Student: This site on a cyclic nucleotide-binding domain-containing protein from Hyphomicrobiales mixes charged side chains, exposed backbone and nonpolar patches. How can a nanobody cover the greasy parts while satisfying the polar groups it takes away from water?

The target is: MSLESDMEVLGEVPLFQELSRDQLRLLAFGAEHRALRAGEILFRAEARADAGFVVASGEVHLVEGEGEERRIAMTVGRGTLLGEMALMADTRRPSSAVTATDCDFIRISRPLFRRMLQEYPEIAVILHQRIRDDFLAMAHRILELNDVFDYDEDDDTPAGPRE

The starting nanobody is: QVQLQESGGGLVQAGGSLRLSCAASGSSYRIYIMGWYRQAPGKEREFVATIASGGRTNYADSVKGRFTISRDNAKNTVYLQMNSLKPEDTAVYYCAVKAYRYGPYSVPYEYWGQGTQVTVSS

The predicted pose of the binder on its target:
Amino acid sequence: MSLESDMEVLGEVPLFQELSRDQLRLLAFGAEHRALRAGEILFRAEARADAGFVVASGEVHLVEGEGEERRIAMTVGRGTLLGEMALMADTRRPSSAVTATDCDFIRISRPLFRRMLQEYPEIAVILHQRIRDDFLAMAHRILELNDVFDYDEDDDTPAGPRE
Amino acid sequence: QVQLQESGGGLVQAGGSLRLSCAASGSSYRIYIMGWYRQAPGKEREFVATIASGGRTNYADSVKGRFTISRDNAKNTVYLQMNSLKPEDTAVYYCAVKAYRYGPYSVPYEYWGQGTQVTVSS
């Protein structure tokens, strides 16, 4: 994977939509690559999270439950950042991530992300606000889930294929 | 779910201008990239332009300097100003957006409009 290819993938990540080309380059240069074959575990539920993983290629199952209750809650692909809260704070993985295909990942450690914010302090407020707003929107969504409305089943799969 | 409504297509003479717009609506999703693609008869759909919510733009080489993409984040509306139109710009223009659902993961989803016809006559 080239630096330019990594920057392209990072620019597709929702959290990084505010970053300039130079800021994306800093992340891409300091990030680590990790490749896994199909069926391998990227991280386990409840593990401490010290990094975010961007899916550069392939598909990843997000797995919930234990034993016979294990189920694939979601399948995600390119442009997904797994663990965006881990970039800002000490958190735990809400689910296990298991590769469905051969995958390439871009690993962004919390120290790398912190260094980017230190180099570009003007963006730090914007990114913190974005993460806070997304977190508050998620909390609001959870409260609406206690009602019997739309969140239930209509949207438990991603949008259909393009064509 | 995100719904897209395109407008502004039509017939225009070569050298003329046209402005497309596309309004996105829907709850539970945050739209972060909006863009335009086009498909001429008998050809594959091709990229035209995209714009991120922070303003970062990207253009196909064939339209640079002639087309300008912009967006209104408050209205979730993207615009394509097309100047110096050529007959080879004739195509169905599709609005497309990338969005993510609020939740523990920022999973990107793509949504597409129905398309609007642009015809450039000589």

Tutor: We can ask that edit by edit. Nothing here is measured in a lab; structures and outcomes alike are computed. Numbering is sequential along each chain, not by an antibody scheme.

Student: The binder's R56, in CDR2, hydrogen-bonds to the backbone of target G11, Q17 and L19. How would R56I change engagement?

Tutor: It is predicted to weaken it, so the starting design remains the running best. No reliable pose emerges. Isoleucine's side chain cannot donate hydrogen bonds, which probably costs those backbone links.

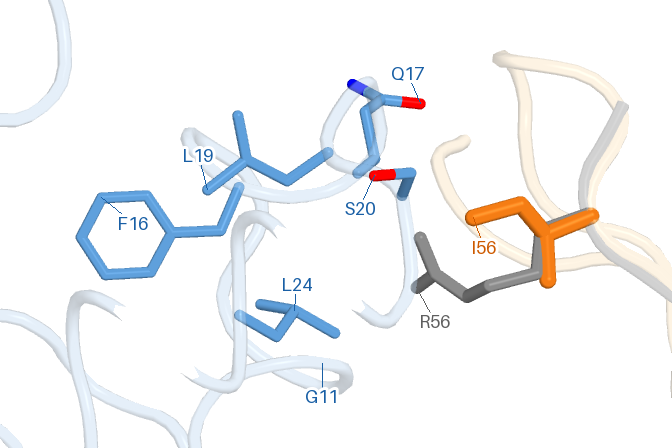
R56I is overlaid on the earlier pose, with the old side chain gray, the new one orange and target residues, including G11, Q17 and L19, blue. The close-ups each come from a single predicted structure, whose polar contacts are dashed; a bond that most other predictions lack is treated as absent in the text.

Student: The binder's S53, also in CDR2, hydrogen-bonds to target Q17. Is S53K an upgrade or a downgrade?

Tutor: A large predicted upgrade, and it becomes the running best. Lysine rests against Q17, the pose shifts, and binder N58 gains a hydrogen bond to target R21. The benefit may come from that repositioning as much as from lysine itself.

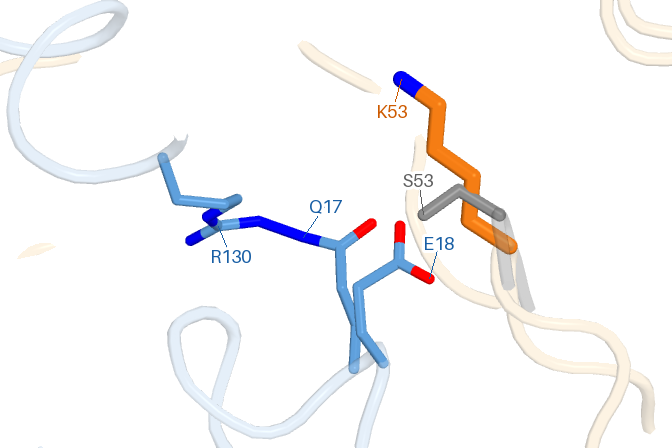
S53K is shown with target Q17, E18 and R130.

Student: In CDR1, Y32 hydrogen-bonds to the target's E12 backbone and lies against E12, P14 and Q17. What's the binding outcome of Y32F?

Tutor: A large predicted reduction, with no dependable pose. Phenylalanine lacks only the hydroxyl, which suggests that the backbone hydrogen bond matters.

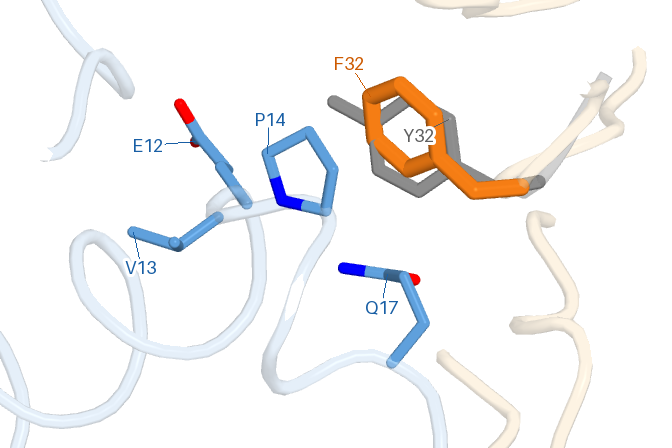
Y32F is shown with target E12, P14 and Q17.

Student: A52 in CDR2 only grazes target Q17. Would A52T be expected to raise or lower binding?

Tutor: Lower it, most likely. The pose shifts, threonine and the binder's K53 backbone hydrogen-bond to target E18, and binder S106 bonds to target E84. But the binder loses Y32's packing against E12, K53's against Q17 and R56's bond to G11. Those losses seem to outweigh the gains.

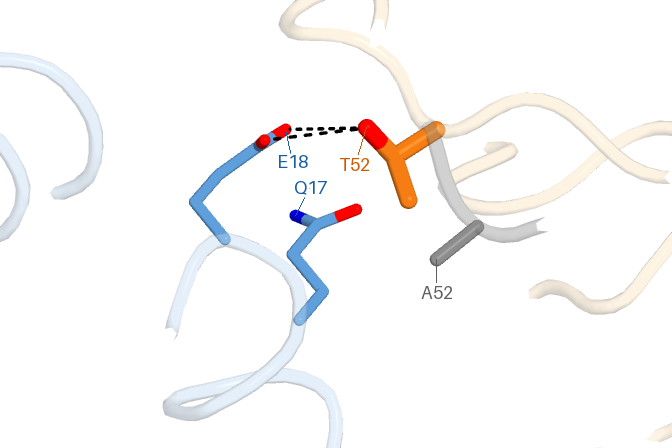
A52T is shown with target Q17 and E18.

Student: Back at binder Y32, with its backbone bond and ring contacts, how would Y32S change engagement?

Tutor: It weakens modelled engagement sharply. Serine touches only target Q17. In the shifted pose, binder G54 and R56 gain bonds to the target's backbone, but N58 loses target R21, K98 loses its packing against target E12, and R30 nears the target's like-charged R130. Serine is probably too short to replace tyrosine.

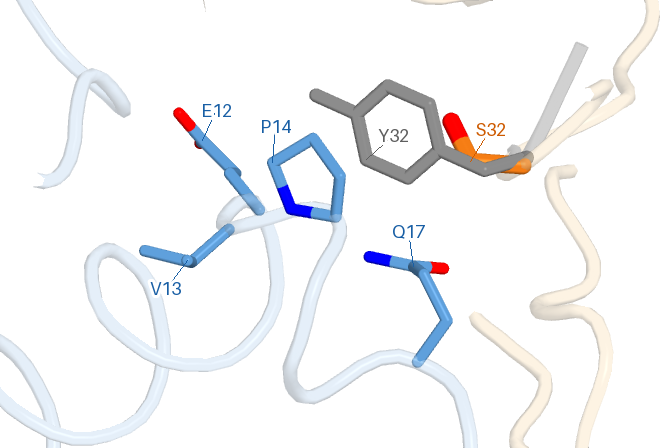
Y32S is shown with target E12, P14 and Q17.

Student: P108 in CDR3 sits against target G79 and T80. Is P108V an upgrade or a downgrade?

Tutor: A predicted downgrade. Valine keeps G79 and trades T80 for target P14. Binder Y105 gains contact with target P94, and binder S106 a bond to target E84, so the contacts don't readily explain the drop. Proline's rigidity may help shape the loop.

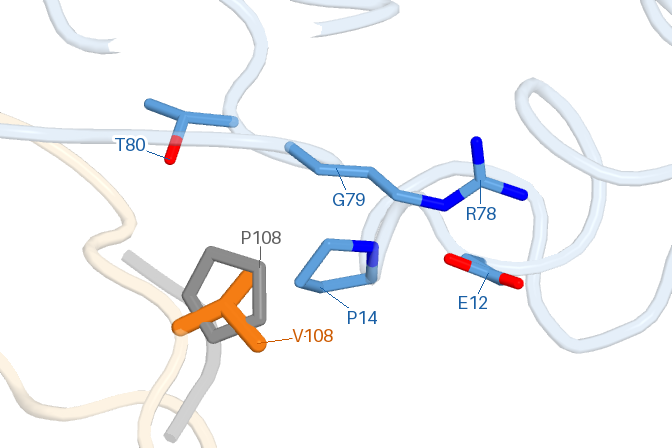
P108V is shown with target P14, G79 and T80.

Student: I33 in CDR1 just brushes target G11 and E12. What's the outcome of I33H?

Tutor: A large reduction in predicted binding, and the placement becomes uncertain. Such light contacts don't account for that; perhaps isoleucine supports the loop carrying Y32.

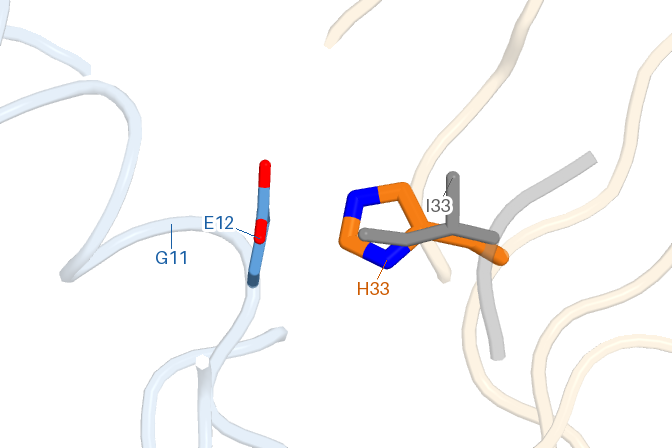
I33H is shown with target G11 and E12.

Student: The running best still has P108 against target G79 and T80. Would P108N raise or lower binding?

Tutor: Lower it greatly, by the prediction, with no trustworthy pose. Like valine, asparagine gives up proline's ring, and its polarity may suit this spot even less.

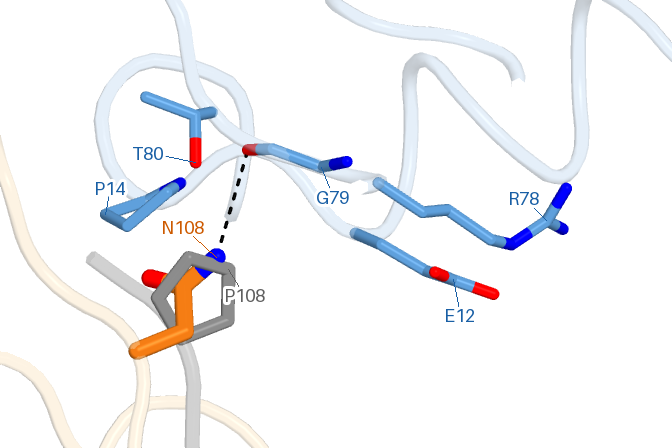
P108N is shown with target P14, G79 and T80.

Student: Y100 in CDR3 leans on target P14 and hydrogen-bonds to target R130. How would Y100V change engagement?

Tutor: Predicted engagement is much weaker, and no clear pose forms. Valine probably lacks the reach to span that gap, and it has no hydroxyl to offer.

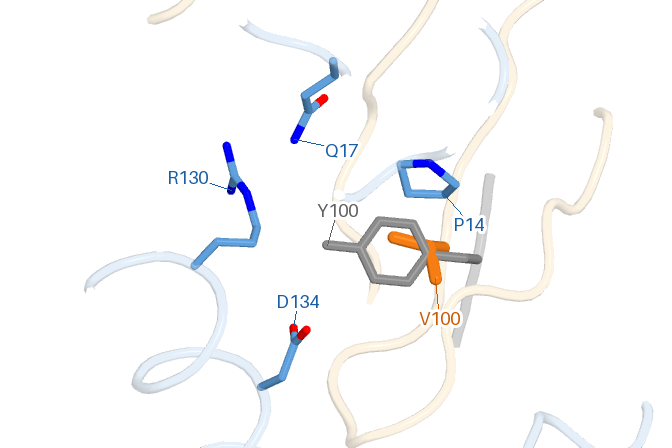
Y100V is shown with target P14, R130 and D134.

Student: S106 in CDR3 also touches target P14. Is S106N an upgrade or a downgrade?

Tutor: A predicted upgrade, and it joins S53K in the running best. Asparagine still touches P14, while binder Y102 loses contact with target A137. These contacts leave the gain unexplained, though a longer polar side chain might suit nearby target E84.

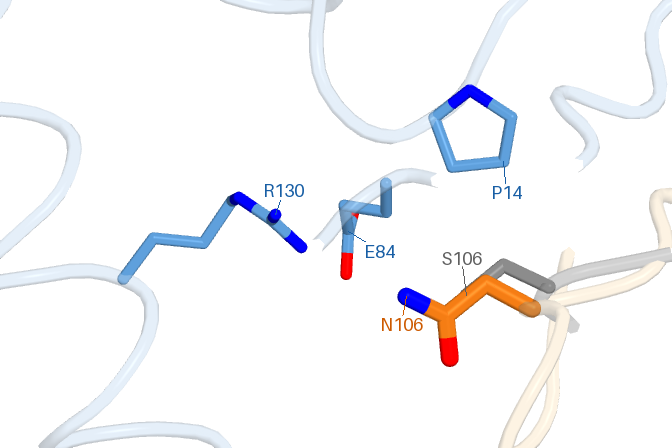
S106N is shown with target P14, E84 and R130.

Student: Binder Y32 still meets target E12, P14 and Q17. What does Y32N do to binding?

Tutor: The prediction is a steep reduction, without a settled pose. Asparagine can donate a hydrogen bond, but presumably cannot match tyrosine's reach or broad ring.

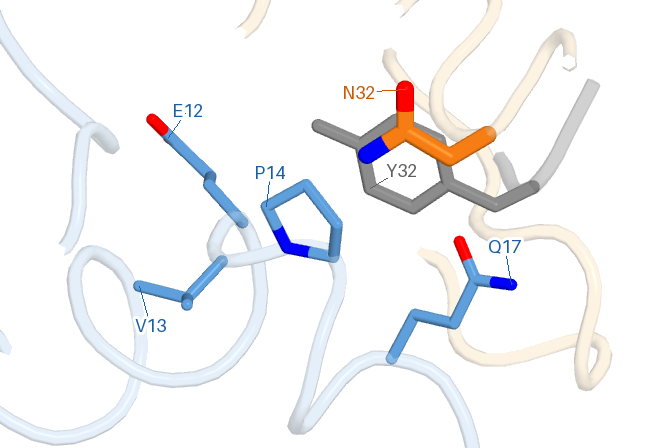
Y32N is shown with target E12, P14 and Q17.

Student: The binder's new N106 rests on target P14. Would N106G be expected to raise or lower binding?

Tutor: Lower it, most likely by a lot. No convincing pose appears. Glycine removes the side chain that both serine and asparagine lay against P14, and it may loosen CDR3.

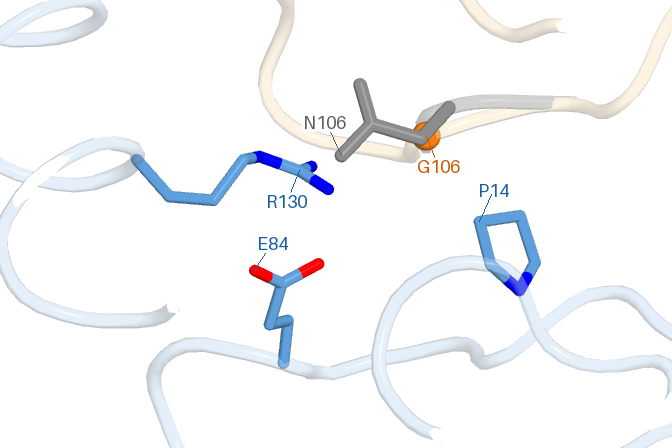
N106G is shown with target P14, E84 and R130.

Student: How would Y32W change engagement, putting a larger ring where the binder's tyrosine meets target E12, P14 and Q17?

Tutor: It is predicted to weaken it severely, leaving the pose unresolved. Tryptophan's bulk and differently placed donor probably fit poorly.

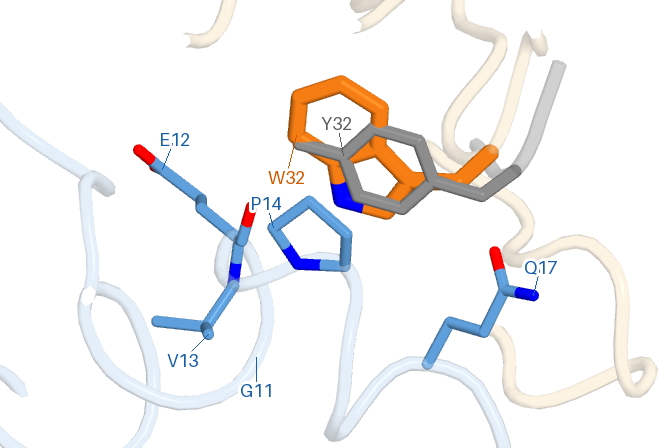
Y32W is shown with target G11, E12, P14 and Q17.

Student: G54 in CDR2 makes only glancing contact with target Q17 and E18. Is G54H an upgrade or a downgrade?

Tutor: A large predicted downgrade. Histidine packs against E18 and hydrogen-bonds to it through side chain and backbone, and binder K53's backbone bonds there too. But the pose shifts, and binder Y32 and R56 lose packing against target E12 and L24, respectively. As with A52T, gaining E18 seems to disturb more valuable contacts.

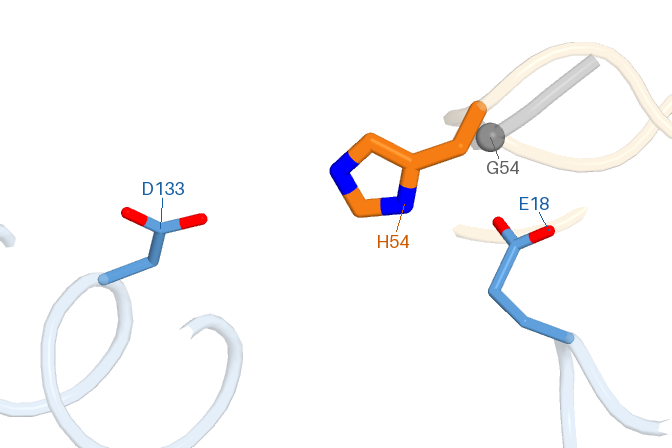
G54H is shown with target E18 and D133, with the old binder overlaid on the new pose.

Student: What's the outcome of Y32Q, replacing the binder's ring against target E12, P14 and Q17 with a flexible amide?

Tutor: A large reduction in computed binding, with no firm placement. Glutamine reaches further than asparagine, but apparently cannot stand in for a hydroxyl held on a rigid ring.

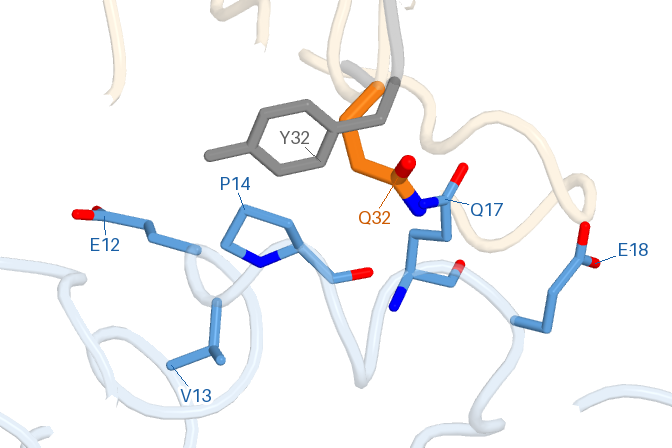
Y32Q is overlaid on the earlier pose, with target E12, P14, Q17 and E18.

Student: Y102 in CDR3 lies against target D134 and M138. Relative to the running best, would Y102P raise or lower binding?

Tutor: It is expected to raise it greatly, and the edit is kept. Proline sits against target D134 and A137, its backbone hydrogen-bonds to target R141, and binder P104 picks up M138. The compact, rigid residue may seat the loop better along this helix.

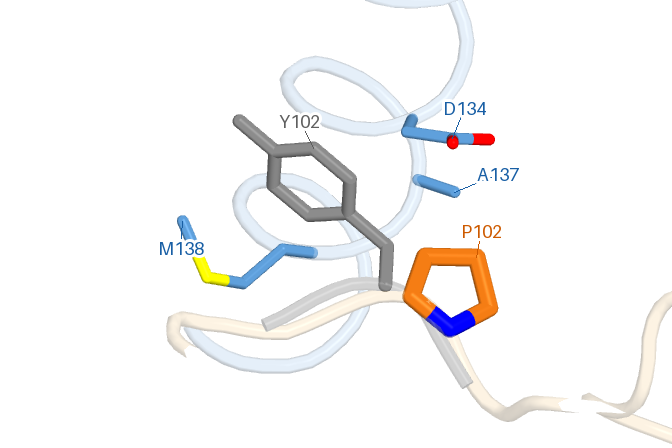
Y102P is shown with target D134, A137 and M138.

Student: Which variant is best overall?

Tutor: The one carrying S53K, Y102P and S106N. It has a confidently modelled interface and is predicted to bind far better than the start.

Its sequence is: QVQLQESGGGLVQAGGSLRLSCAASGSSYRIYIMGWYRQAPGKEREFVATIAKGGRTNYADSVKGRFTISRDNAKNTVYLQMNSLKPEDTAVYYCAVKAYRPGPYNVPYEYWGQGTQVTVSS

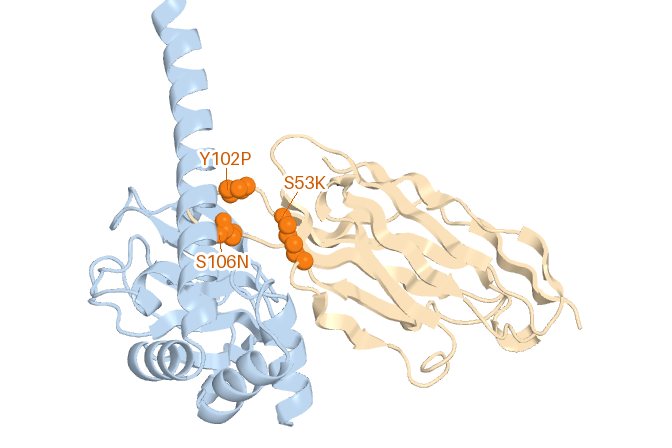
The final complex has the target pale blue and the binder pale orange, with the S53K, Y102P and S106N side chains as orange spheres.

Student: So what does this target want from a binder?

Tutor: The predictions favor surrounding target P14 with binder Y32, Y100, N106 and P108. Tyrosine at 32 far outperforms every replacement tried, probably because it combines ring packing with a backbone hydrogen bond. Position 100 prefers tyrosine to valine, 108 prefers proline, and 106 prefers asparagine, which bonds to target E84 in the final model.

In CDR2, they favor lysine at 53 against target Q17 and arginine at 56 donating to the target's backbone. Prolines at binder 102 and 104 suit the helix around target A137 and M138. Binder Y105 and V107 cover the target's nonpolar L62, M74, V76 and L82, though no variant tests them.

The predictions argue against replacing binder I33 with histidine, stripping 106 to glycine, or enlarging 52 or 54 toward target E18, where new hydrogen bonds come with a shifted pose and lost packing.